Student: The target is a bacterial DUF1993 domain-containing protein, and the binder is an antibody Fv.

Target sequence: MTSMMYAMAVESFVPGLNSLTSLLDKGAAYARESKLDLVNARLAPDMYTLAQQVQQACNYAKDGTVRLTGRIPAERDAVGTSFAGLKAEIARTIEHLDGVTAAAFEGAEGRDCSIDRSDEGFVITMDGLRFLRAWSLPHFYFHLVTAYDILRHNGVDIGKRDYASWIGDFVRPHN

Starting design: VH: EVQLVESGGGLVKPGGSLKLSCAASGFTISGGTMSWVRQTPEKRLEWVAMIPAFPSFTYYPDSVKGRFTISRDNAKNTLYLQMSSLRSEDTAMYYCARRGWEPSGYYWGQGTLVTVSS VL: DIQMTQSPASQSASLGESVTITCLASQTVKKYLAWYQQKPGKSPQLLIYAASELADGVPSRFSGSGSGTKFSFKISSLQAEDFVSYYCQQLSEAPYTFGGGTKLEIK

Folding the sequences together gives this model.
């Protein structure tokens, strides 16, 4: 295990996606009791719905990995936007990430990454380290946090520890 | 509710000037790409100006470059189109439009009519 | 400049039928293509973005496909309110040009 890029990418994405699955389980239970249409809820009219936030978190995790390693996810049929469909999308994303090895990230920190925004009249070019730090991870967490916030805003009983559940792996007794 | 409301259109003689305004509500204009699009009497749509969310540089087609200037005042949440050296072919309904990073952020105003005639 | 050739310019159809509208780009626009609906006296409204993605609230009878230079827009099971005008726009590079439009008329 020798790649810092692998650790910052895959070992950030997978715990975040596991947390998202857990948040959606609590969201689904609450939606059943409350009869709220949570998957279509949004924080503002010009922001994505919960379902779209989940899909974007998955997309940024996959895109980050593709650009840094060249490992392209298998094409799959759409799974829909129900809670079950969203969890299936997360599971497929984790399955892809689990298949990417630390060796696949060799040389990734120096790789030229280009995001084509010619639709806004520019292109964004970064090396792989800056791409992961300044583009991939920030966008992934933006959508992950927004999904958490949509659920919390609508009354789902979740808090910061539900979001950051991966910290539990590092908790140690105080002597 | 997201709204874009254009104003400042009217009748102007060739060679004249007008400044169009677009007041935005329900979102912050600095967070998205703002454009002006016009529709001619023949119903053709033409993009005429853009100011991106990142970094501020303005874009124009050759038909209006040097004559039209797009700008925004973030404090007033307002987009502008300064038009000068107007020609009869500039006669159109002028819409402001927003295209955000997210597709739910695609909005058009109601339009303001500009007529360039002797 | 990228030219967008939209066809047909006019199309007649009956309620419940399906219609297809085509846009051809003079060079690749990848998937950066949008489709708009315009009702008389109103501004255009986004239906499809990124060639094939439905905008929020758009009925599933609307669909888009294509990439590169050839794009199709389809309305299945035409409703009375669908007999209006439609435009494509490439968003690949400035100037962001529109197709010439298609007016859909009830037969």
């Amino acid at each position: 295990m020798t790649s810092m890029m692998y650790a910052m990418a895959v070992e950030s994405f997978v715990p975040g996606l596991n947390s998202l699955t857990s948040l959606l389980d609590k969201g689904a239970a609450y939606a059943r009791e409350s009869k709220l249409d949570l998957v279509n809820a949004r924080l503002a009219p010009d922001m994505y719905t919960l379902a779209q936030q989940v899909q974007q978190a998955c997309n940024y995790a996959k895109d980050g990995t593709v650009r840094l390693t060249g490992r392209i996810p298998a094409e799959r049929d759409a799974v829909g936007t129900s809670f079950a469909g969203l969890k299936a999308e997360i599971a497929r994303t984790i399955e892809h990430l689990d298949g990417v090895t630390a060796a696949a990230f060799e040389g990734a920190e120096g790789r030229d990454c280009s995001i084509d925004r010619s639709d806004e009249g520019f292109v964004i070019t970064m090396d792989g380290l800056r791409f992961l730090r300044a583009w991939s991870l920030p966008h992934f967490y933006f959508h992950l946090v927004t999904a958490y916030d949509i659920l919390r805003h609508n009354g789902v009983d979740i808090g910061k520890r539900d979001y950051a559940s991966w910290i539990g792996d590092f908790v140690r007794p105080h002597n | 509710e997201v709204q874009l409301v254009e104003s400042g259109g009217g009748l102007v003689k060739p060679g004249g000037s007008l400044k169009l305004s677009c007041a935005a509500s329900g979102f912050t204009i600095s967070g998205g790409t703002m454009s002006w699009v016009r529709q001619t009497p023949e119903k053709r749509l033409e993009w005429v100006a853009m100011i991106p969310a990142f970094p501020s540089f303005t874009y124009y087609p050759d038909s209006v470059k040097g004559r039209f200037t797009i700008s925004r005042d973030n404090a007033k949440n307002t987009l502008y189109l300064q038009m000068s050296s107007l020609r009869s072919e500039d006669t159109a309904m002028y819409y402001c439009a927003r295209r955000g990073w997210e597709p739910s952020g695609y909005y058009w105003g109601q339009g303001t009519l500009v007529t360039v005639s002797s | 400049d990228i030219q967008m050739t939209q066809s047909p310019a006019s199309q007649s159809a009956s309620l419940g039928e399906s219609v297809t509208i085509t846009c051809l780009a003079s060079q690749t626009v990848k998937k950066y293509l949008a489709w708009y609906q315009q009702k008389p006296g109103k501004s255009p409204q986004l239906l499809i973005y990124a060639a094939s993605e439905l905008a929020d609230g758009v009925p599933s009878r609307f669909s888009g496909s294509g990439s590169g230079t050839k794009f199709s827009f389809k309305i299945s099971s035409l409703q009375a309110e669908d007999f209006v005008s439609y435009y494509c726009q490439q968003l690949s590079e400035a100037p962001y040009t529109f197709g010439g439009g298609t007016k859909l008329e009830i037969k």

How does this design sit on the target?

Tutor: It has no reliable predicted placement. All structures and binding effects here are computed, and none is measured experimentally. HC and LC mark the binder's heavy and light chains, each numbered sequentially.

Student: What happens with HC proline 52 to arginine, tyrosine 59 to arginine and arginine 99 to lysine?

Tutor: Predicted binding is weaker than for the starting design, our baseline. Neither docks convincingly, so contacts cannot explain the difference.

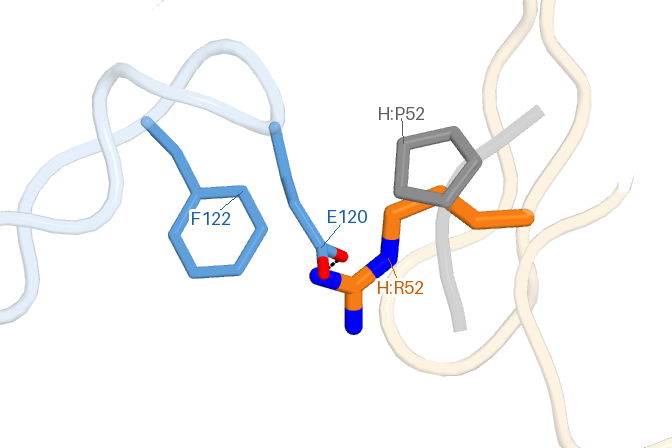
HC proline 52 to arginine near target Glu120 and Phe122, with the old side chain gray, the new one orange and target residues blue. These views use one predicted model apiece and draw its polar contacts as dashes; some don't hold up in repeat predictions, and the text doesn't count them.

Student: And HC arginine 98 to lysine and serine 104 to leucine, with LC leucine 91 to aspartate?

Tutor: This mutant is predicted to bind worse. With both CDR3 loops altered, its placement remains uncertain.

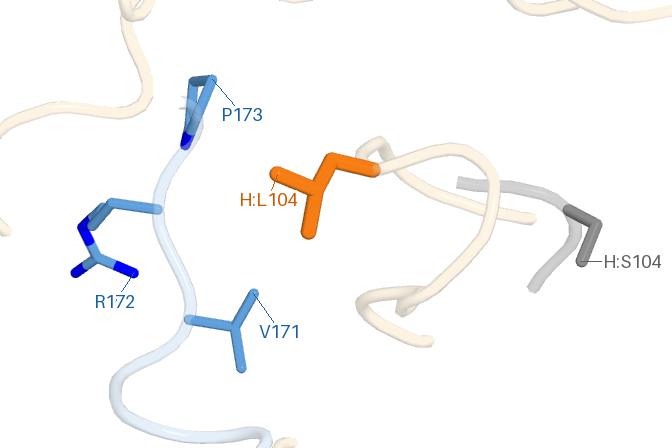
HC serine 104 to leucine near target Val171, Arg172 and Pro173, with the old binder overlaid on the new pose.

Student: What about HC glycine 105 to glutamate, with LC leucine 91 to isoleucine and glutamate 93 to serine?

Tutor: The predicted effect is negative. A charge effectively moves between loops, but no dependable interface emerges.

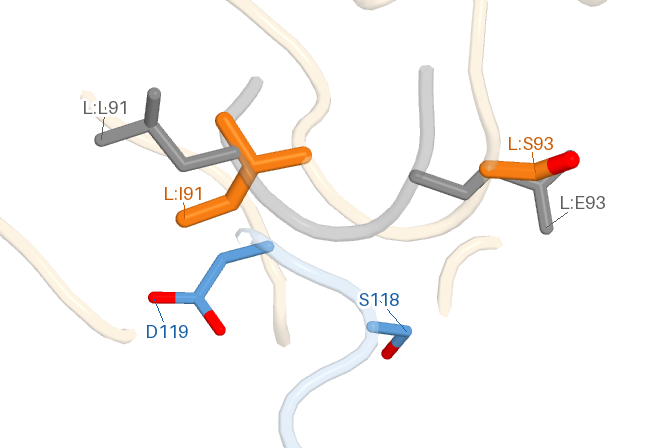
LC leucine 91 to isoleucine and glutamate 93 to serine near target Ser118 and Asp119.

Student: HC tyrosine 107 to aspartate, with LC aspartate 56 to asparagine and tyrosine 96 to tryptophan?

Tutor: Together they are predicted to destabilize the complex, again without a trustworthy structure to interpret.

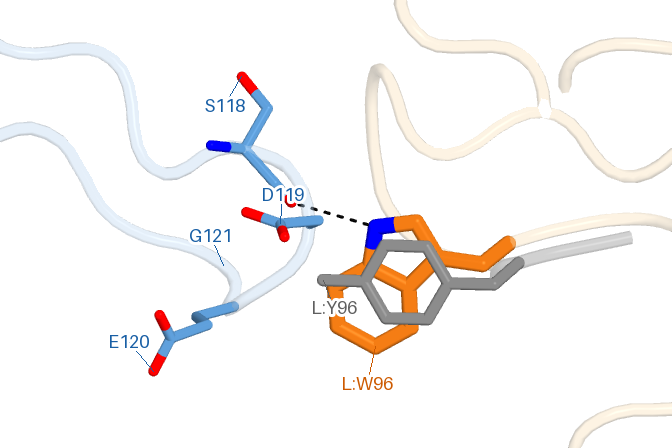
LC tyrosine 96 to tryptophan near target Ser118 through Gly121.

Student: HC proline 52 to histidine, arginine 99 to asparagine and tryptophan 101 to lysine, plus LC aspartate 56 to tryptophan?

Tutor: Predicted binding is weaker and the pose stays unresolved. The starting design remains the baseline.

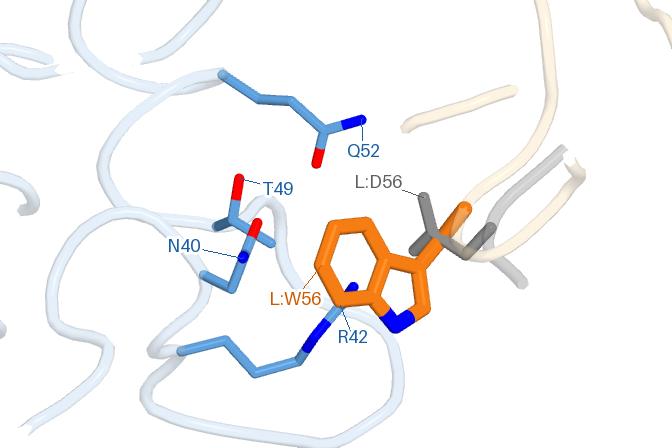
LC aspartate 56 to tryptophan near target Asn40, Arg42, Thr49 and Gln52.

Student: How about HC arginine 99 to lysine and glycine 105 to serine, with LC serine 92 to arginine?

Tutor: Predicted binding is much stronger, and this becomes the baseline. A defined pose appears, with HC Lys99 lying against target Asp119 and pairing with its negative charge in a salt bridge. LC Arg92 hydrogen-bonds to target Ser118, while HC Ser105 makes no consistent contact. HC Lys99 also occurred in an earlier, losing mutant, so credit belongs to the combination.

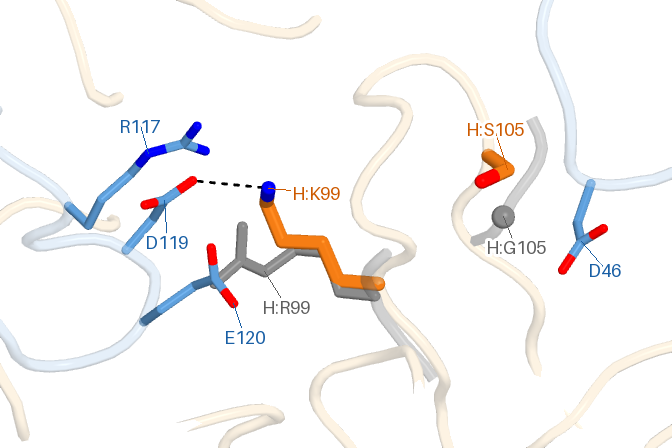
HC arginine 99 to lysine and glycine 105 to serine, with target Asp46, Arg117, Asp119 and Glu120.

Student: What comes of HC tryptophan 101 to tyrosine and glutamate 102 to isoleucine?

Tutor: The mutant is predicted to bind far worse, and its placement becomes uncertain. In the baseline, the tryptophan rests against target Arg117 and Trp135, and the glutamate against target Tyr48. A smaller ring and a nonpolar replacement for the acid may fit that surface poorly.

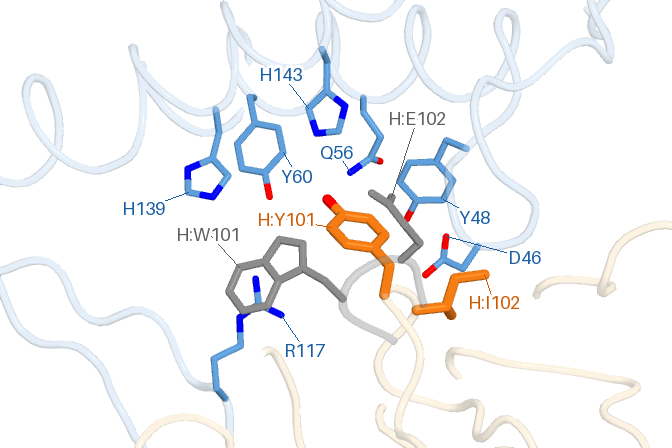
HC tryptophan 101 to tyrosine and glutamate 102 to isoleucine, overlaid on the earlier pose near target Tyr48, Arg117 and His139.

Student: And HC phenylalanine 54 to aspartate and proline 103 to arginine, with LC tyrosine 96 to arginine?

Tutor: The predicted effect is strongly negative, leaving no reliable pose. Previously, HC Phe54 grazes target Phe122 and HC Pro103 meets target Tyr48. LC Tyr96 lies against target Asp119 and hydrogen-bonds to the backbone of Ser118 and Gly121. Replacing these rings with charged groups plausibly spoils the fit.

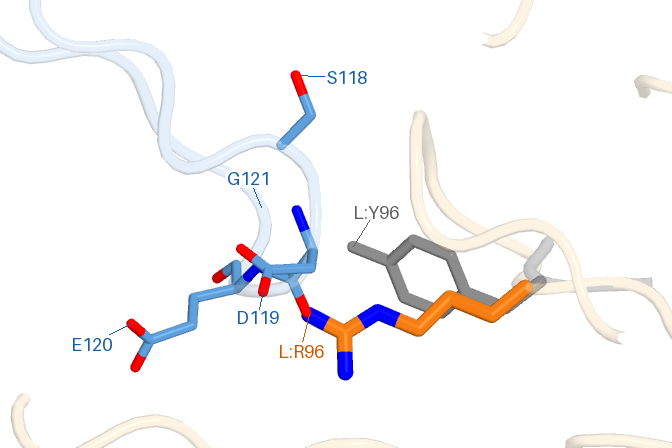
LC tyrosine 96 to arginine, overlaid on the earlier pose near target Ser118 through Gly121.

Student: HC phenylalanine 27 to tyrosine, with LC aspartate 56 to glutamate and tyrosine 96 to phenylalanine?

Tutor: Predicted binding is much weaker, and the docking becomes doubtful. In the baseline, HC Phe27 contacts target Asp46 and LC Asp56 forms a salt bridge with target Arg42. Phenylalanine at LC 96 lacks the hydroxyl that bonds to the target backbone, a plausible cause, though not an isolated one.

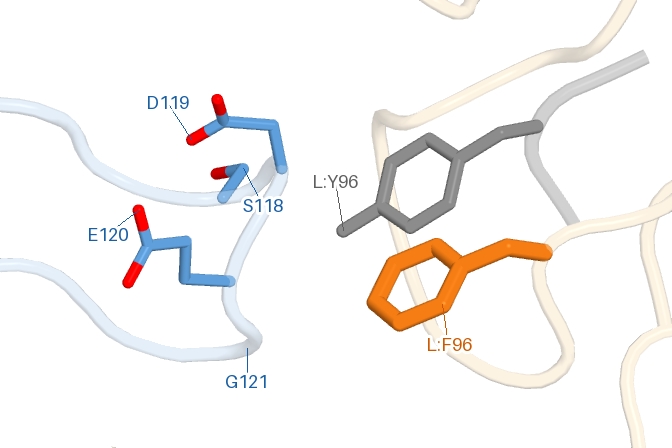
LC tyrosine 96 to phenylalanine near target Ser118 through Gly121.

Student: What about HC phenylalanine 27 to arginine with LC arginine 92 to lysine?

Tutor: They are predicted to destabilize the complex greatly. The old residues contact target Asp46 and Ser118, respectively, while the mutant cannot be placed with confidence. Lysine may not reproduce arginine's hydrogen bond, but either substitution could contribute.

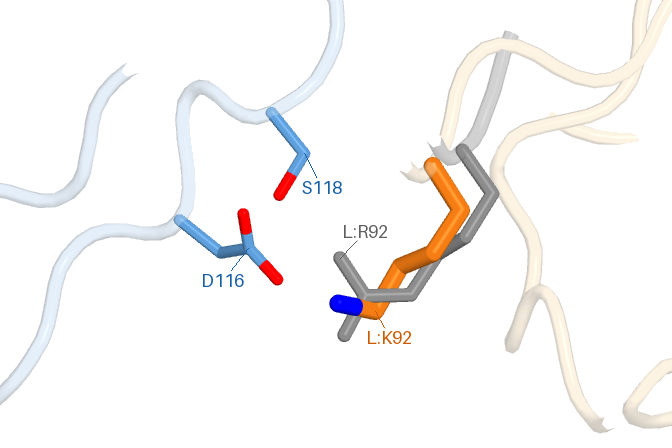
LC arginine 92 to lysine near target Asp116 and Ser118.

Student: HC alanine 53 to proline and serine 104 to proline?

Tutor: This mutant is predicted to bind better, and both prolines join the baseline. Before and after, these positions only brush target Glu120 and Tyr48, respectively, but HC Trp101 gains contact with target His139. Proline restricts backbone motion, so the pair may favor a useful loop shape.

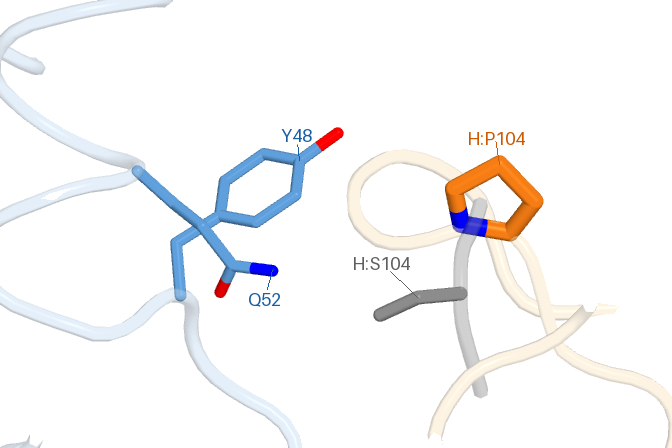
HC serine 104 to proline near target Tyr48 and Gln52.

Student: And HC phenylalanine 27 to arginine, phenylalanine 54 to tyrosine and arginine 98 to leucine, plus LC leucine 91 to asparagine?

Tutor: Predicted binding is stronger, so all four carry forward. HC Arg27 turns a glancing contact with target Asp46 into a salt bridge. HC Tyr54 still meets target Phe122, and HC 98 has no lasting contact either way. LC Asn91 retains the packing and backbone-to-backbone hydrogen bond with target Asp119. Meanwhile, target Arg117 loses contact with HC Trp101 and sits near the similarly charged HC Lys99.

The salt bridge may help, but HC Arg27 fared poorly alongside LC Lys92, and its own effect is never isolated.

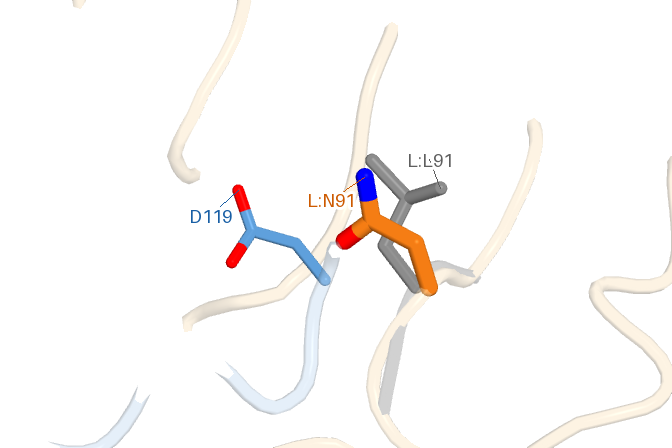
LC leucine 91 to asparagine near target Asp119.

Student: How about HC glycine 100 to serine, with LC glutamate 53 to asparagine and alanine 94 to proline?

Tutor: The predicted effect is negative. None of these positions consistently touches the target, before or after. Yet HC Trp101 loses target Trp135 and His139, suggesting a loop shift that outweighs any relief from separating HC Lys99 and target Arg117.

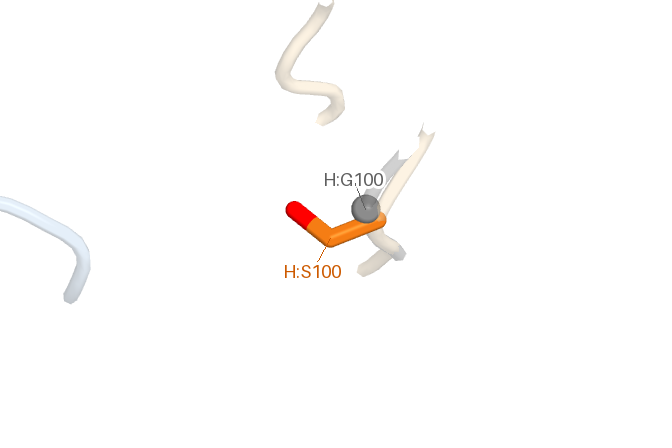
HC glycine 100 to serine, with no target residue close enough to draw.

Student: HC tyrosine 54 to phenylalanine and proline 103 to serine, with LC arginine 92 to serine and glutamate 93 to arginine?

Tutor: The mutant is predicted to bind far worse. HC Pro103 nestles against target Asp46, Met47 and Tyr48, whereas serine merely skims Tyr48. HC Trp101 loses its aromatic partners, and HC Glu102 its hydrogen bond to target Gln56. HC Phe54 keeps target Phe122, and LC Arg93 finds no steady partner. New hydrogen bonds involving backbone atoms, including LC Ser92 to target Ser118, apparently cannot compensate.

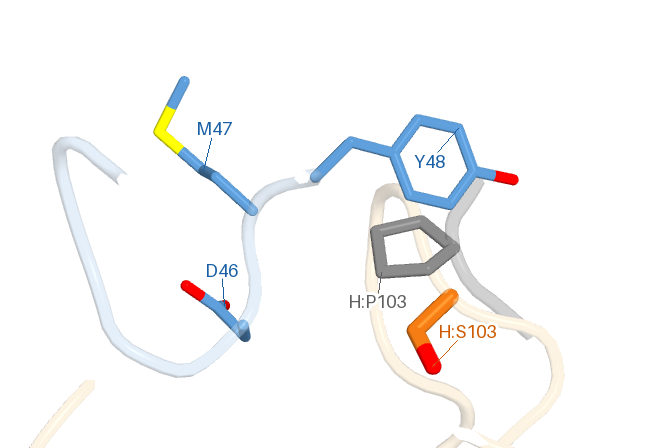
HC proline 103 to serine near target Asp46, Met47 and Tyr48.

Student: What about HC glycine 100 to serine, with LC glutamate 93 to arginine and alanine 94 to proline?

Tutor: Predicted binding is weaker. These positions make no stable target contact in either form, but HC Trp101 again loses target Trp135 and His139. Both mutants carrying HC Ser100 and LC Pro94 behave this way, implicating one or both.

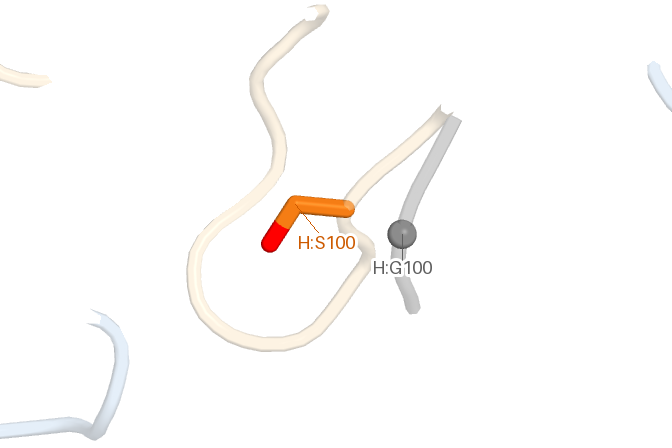
HC glycine 100 to serine, without any target residue in drawing range.

Student: And HC threonine 33 to histidine and tyrosine 59 to leucine?

Tutor: They are predicted to destabilize the complex markedly. Both positions still touch the target, but threonine's hydrogen bond to target Glu120 and tyrosine's to the Gly121 backbone disappear. So do bonds from HC Glu102 to target Gln56 and LC Tyr32 to the target Asp116 backbone. Even with HC Phe57 now against target Phe122, packing seems a poor substitute for well-placed hydroxyls.

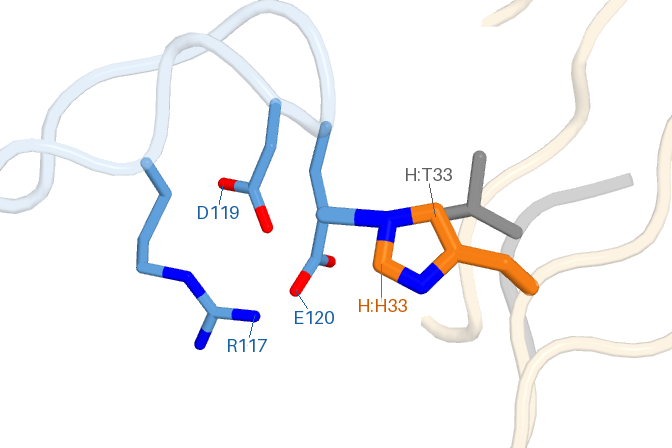
HC threonine 33 to histidine near target Arg117, Asp119 and Glu120.

Student: HC glutamate 102 to isoleucine and proline 103 to valine, with LC tyrosine 32 to histidine?

Tutor: Predicted binding is far weaker. HC Glu102 hydrogen-bonds to target Gln56, Tyr60 and His143, which isoleucine's hydrocarbon side chain cannot do. That may explain why both mutants containing it fare poorly. Valine preserves proline's contacts, but LC His32 keeps only a bond to target Asp116, losing that residue's backbone and the packing against Ser118 and Asp119. HC Trp101 also loses its partners, and a new salt bridge from HC Lys99 to target Glu120 is apparently insufficient.

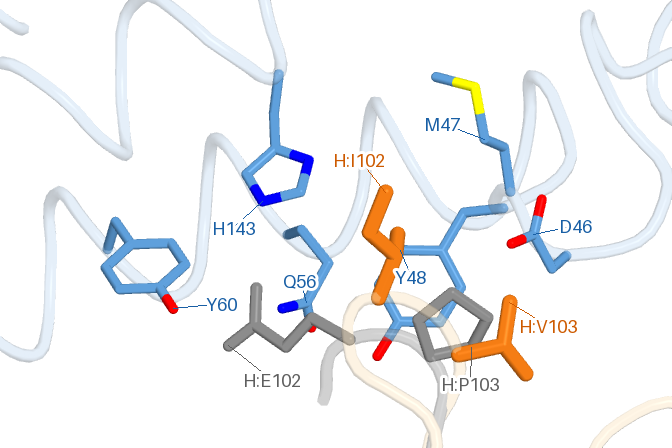
HC glutamate 102 to isoleucine and proline 103 to valine near target Tyr48, Gln56, Tyr60 and His143.

Student: Which design is best overall?

Tutor: The one carrying HC Arg27, Pro53, Tyr54, Leu98, Lys99, Pro104 and Ser105, with LC Asn91 and Arg92. It is predicted to bind far better than the start, through a confidently modelled interface.

Final design: VH: EVQLVESGGGLVKPGGSLKLSCAASGRTISGGTMSWVRQTPEKRLEWVAMIPPYPSFTYYPDSVKGRFTISRDNAKNTLYLQMSSLRSEDTAMYYCALKGWEPPSYYWGQGTLVTVSS VL: DIQMTQSPASQSASLGESVTITCLASQTVKKYLAWYQQKPGKSPQLLIYAASELADGVPSRFSGSGSGTKFSFKISSLQAEDFVSYYCQQNREAPYTFGGGTKLEIK

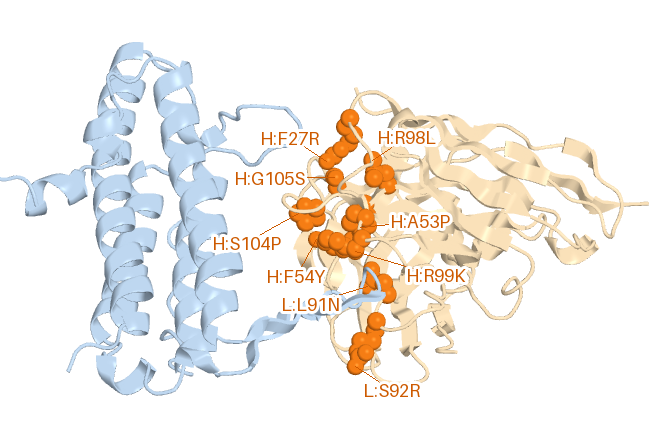
The final complex, with the target pale blue, the binder pale orange and side chains differing from the start as orange spheres.

Student: What does this target want from a binder?

Tutor: The predictions favor a polar grip on the target's acidic stretch from Asp116 to Phe122. That means lysine at HC 99, hydroxyls from HC Thr33, HC Tyr59, LC Tyr32 and LC Tyr96, and a backbone bond from LC 91, with an aromatic at HC 54 alongside.

Elsewhere, they favor HC Trp101 against target Trp135 and His139, a hydrogen-bonding glutamate at HC 102, and a compact proline at HC 103. Complementary charges, HC Arg27 and LC Asp56, meet target Asp46 and Arg42.

They disfavor removing those hydroxyls, making HC 102 hydrophobic, or pairing HC Ser100 with LC Pro94. Because every mutant combines substitutions, these individual preferences remain inferences.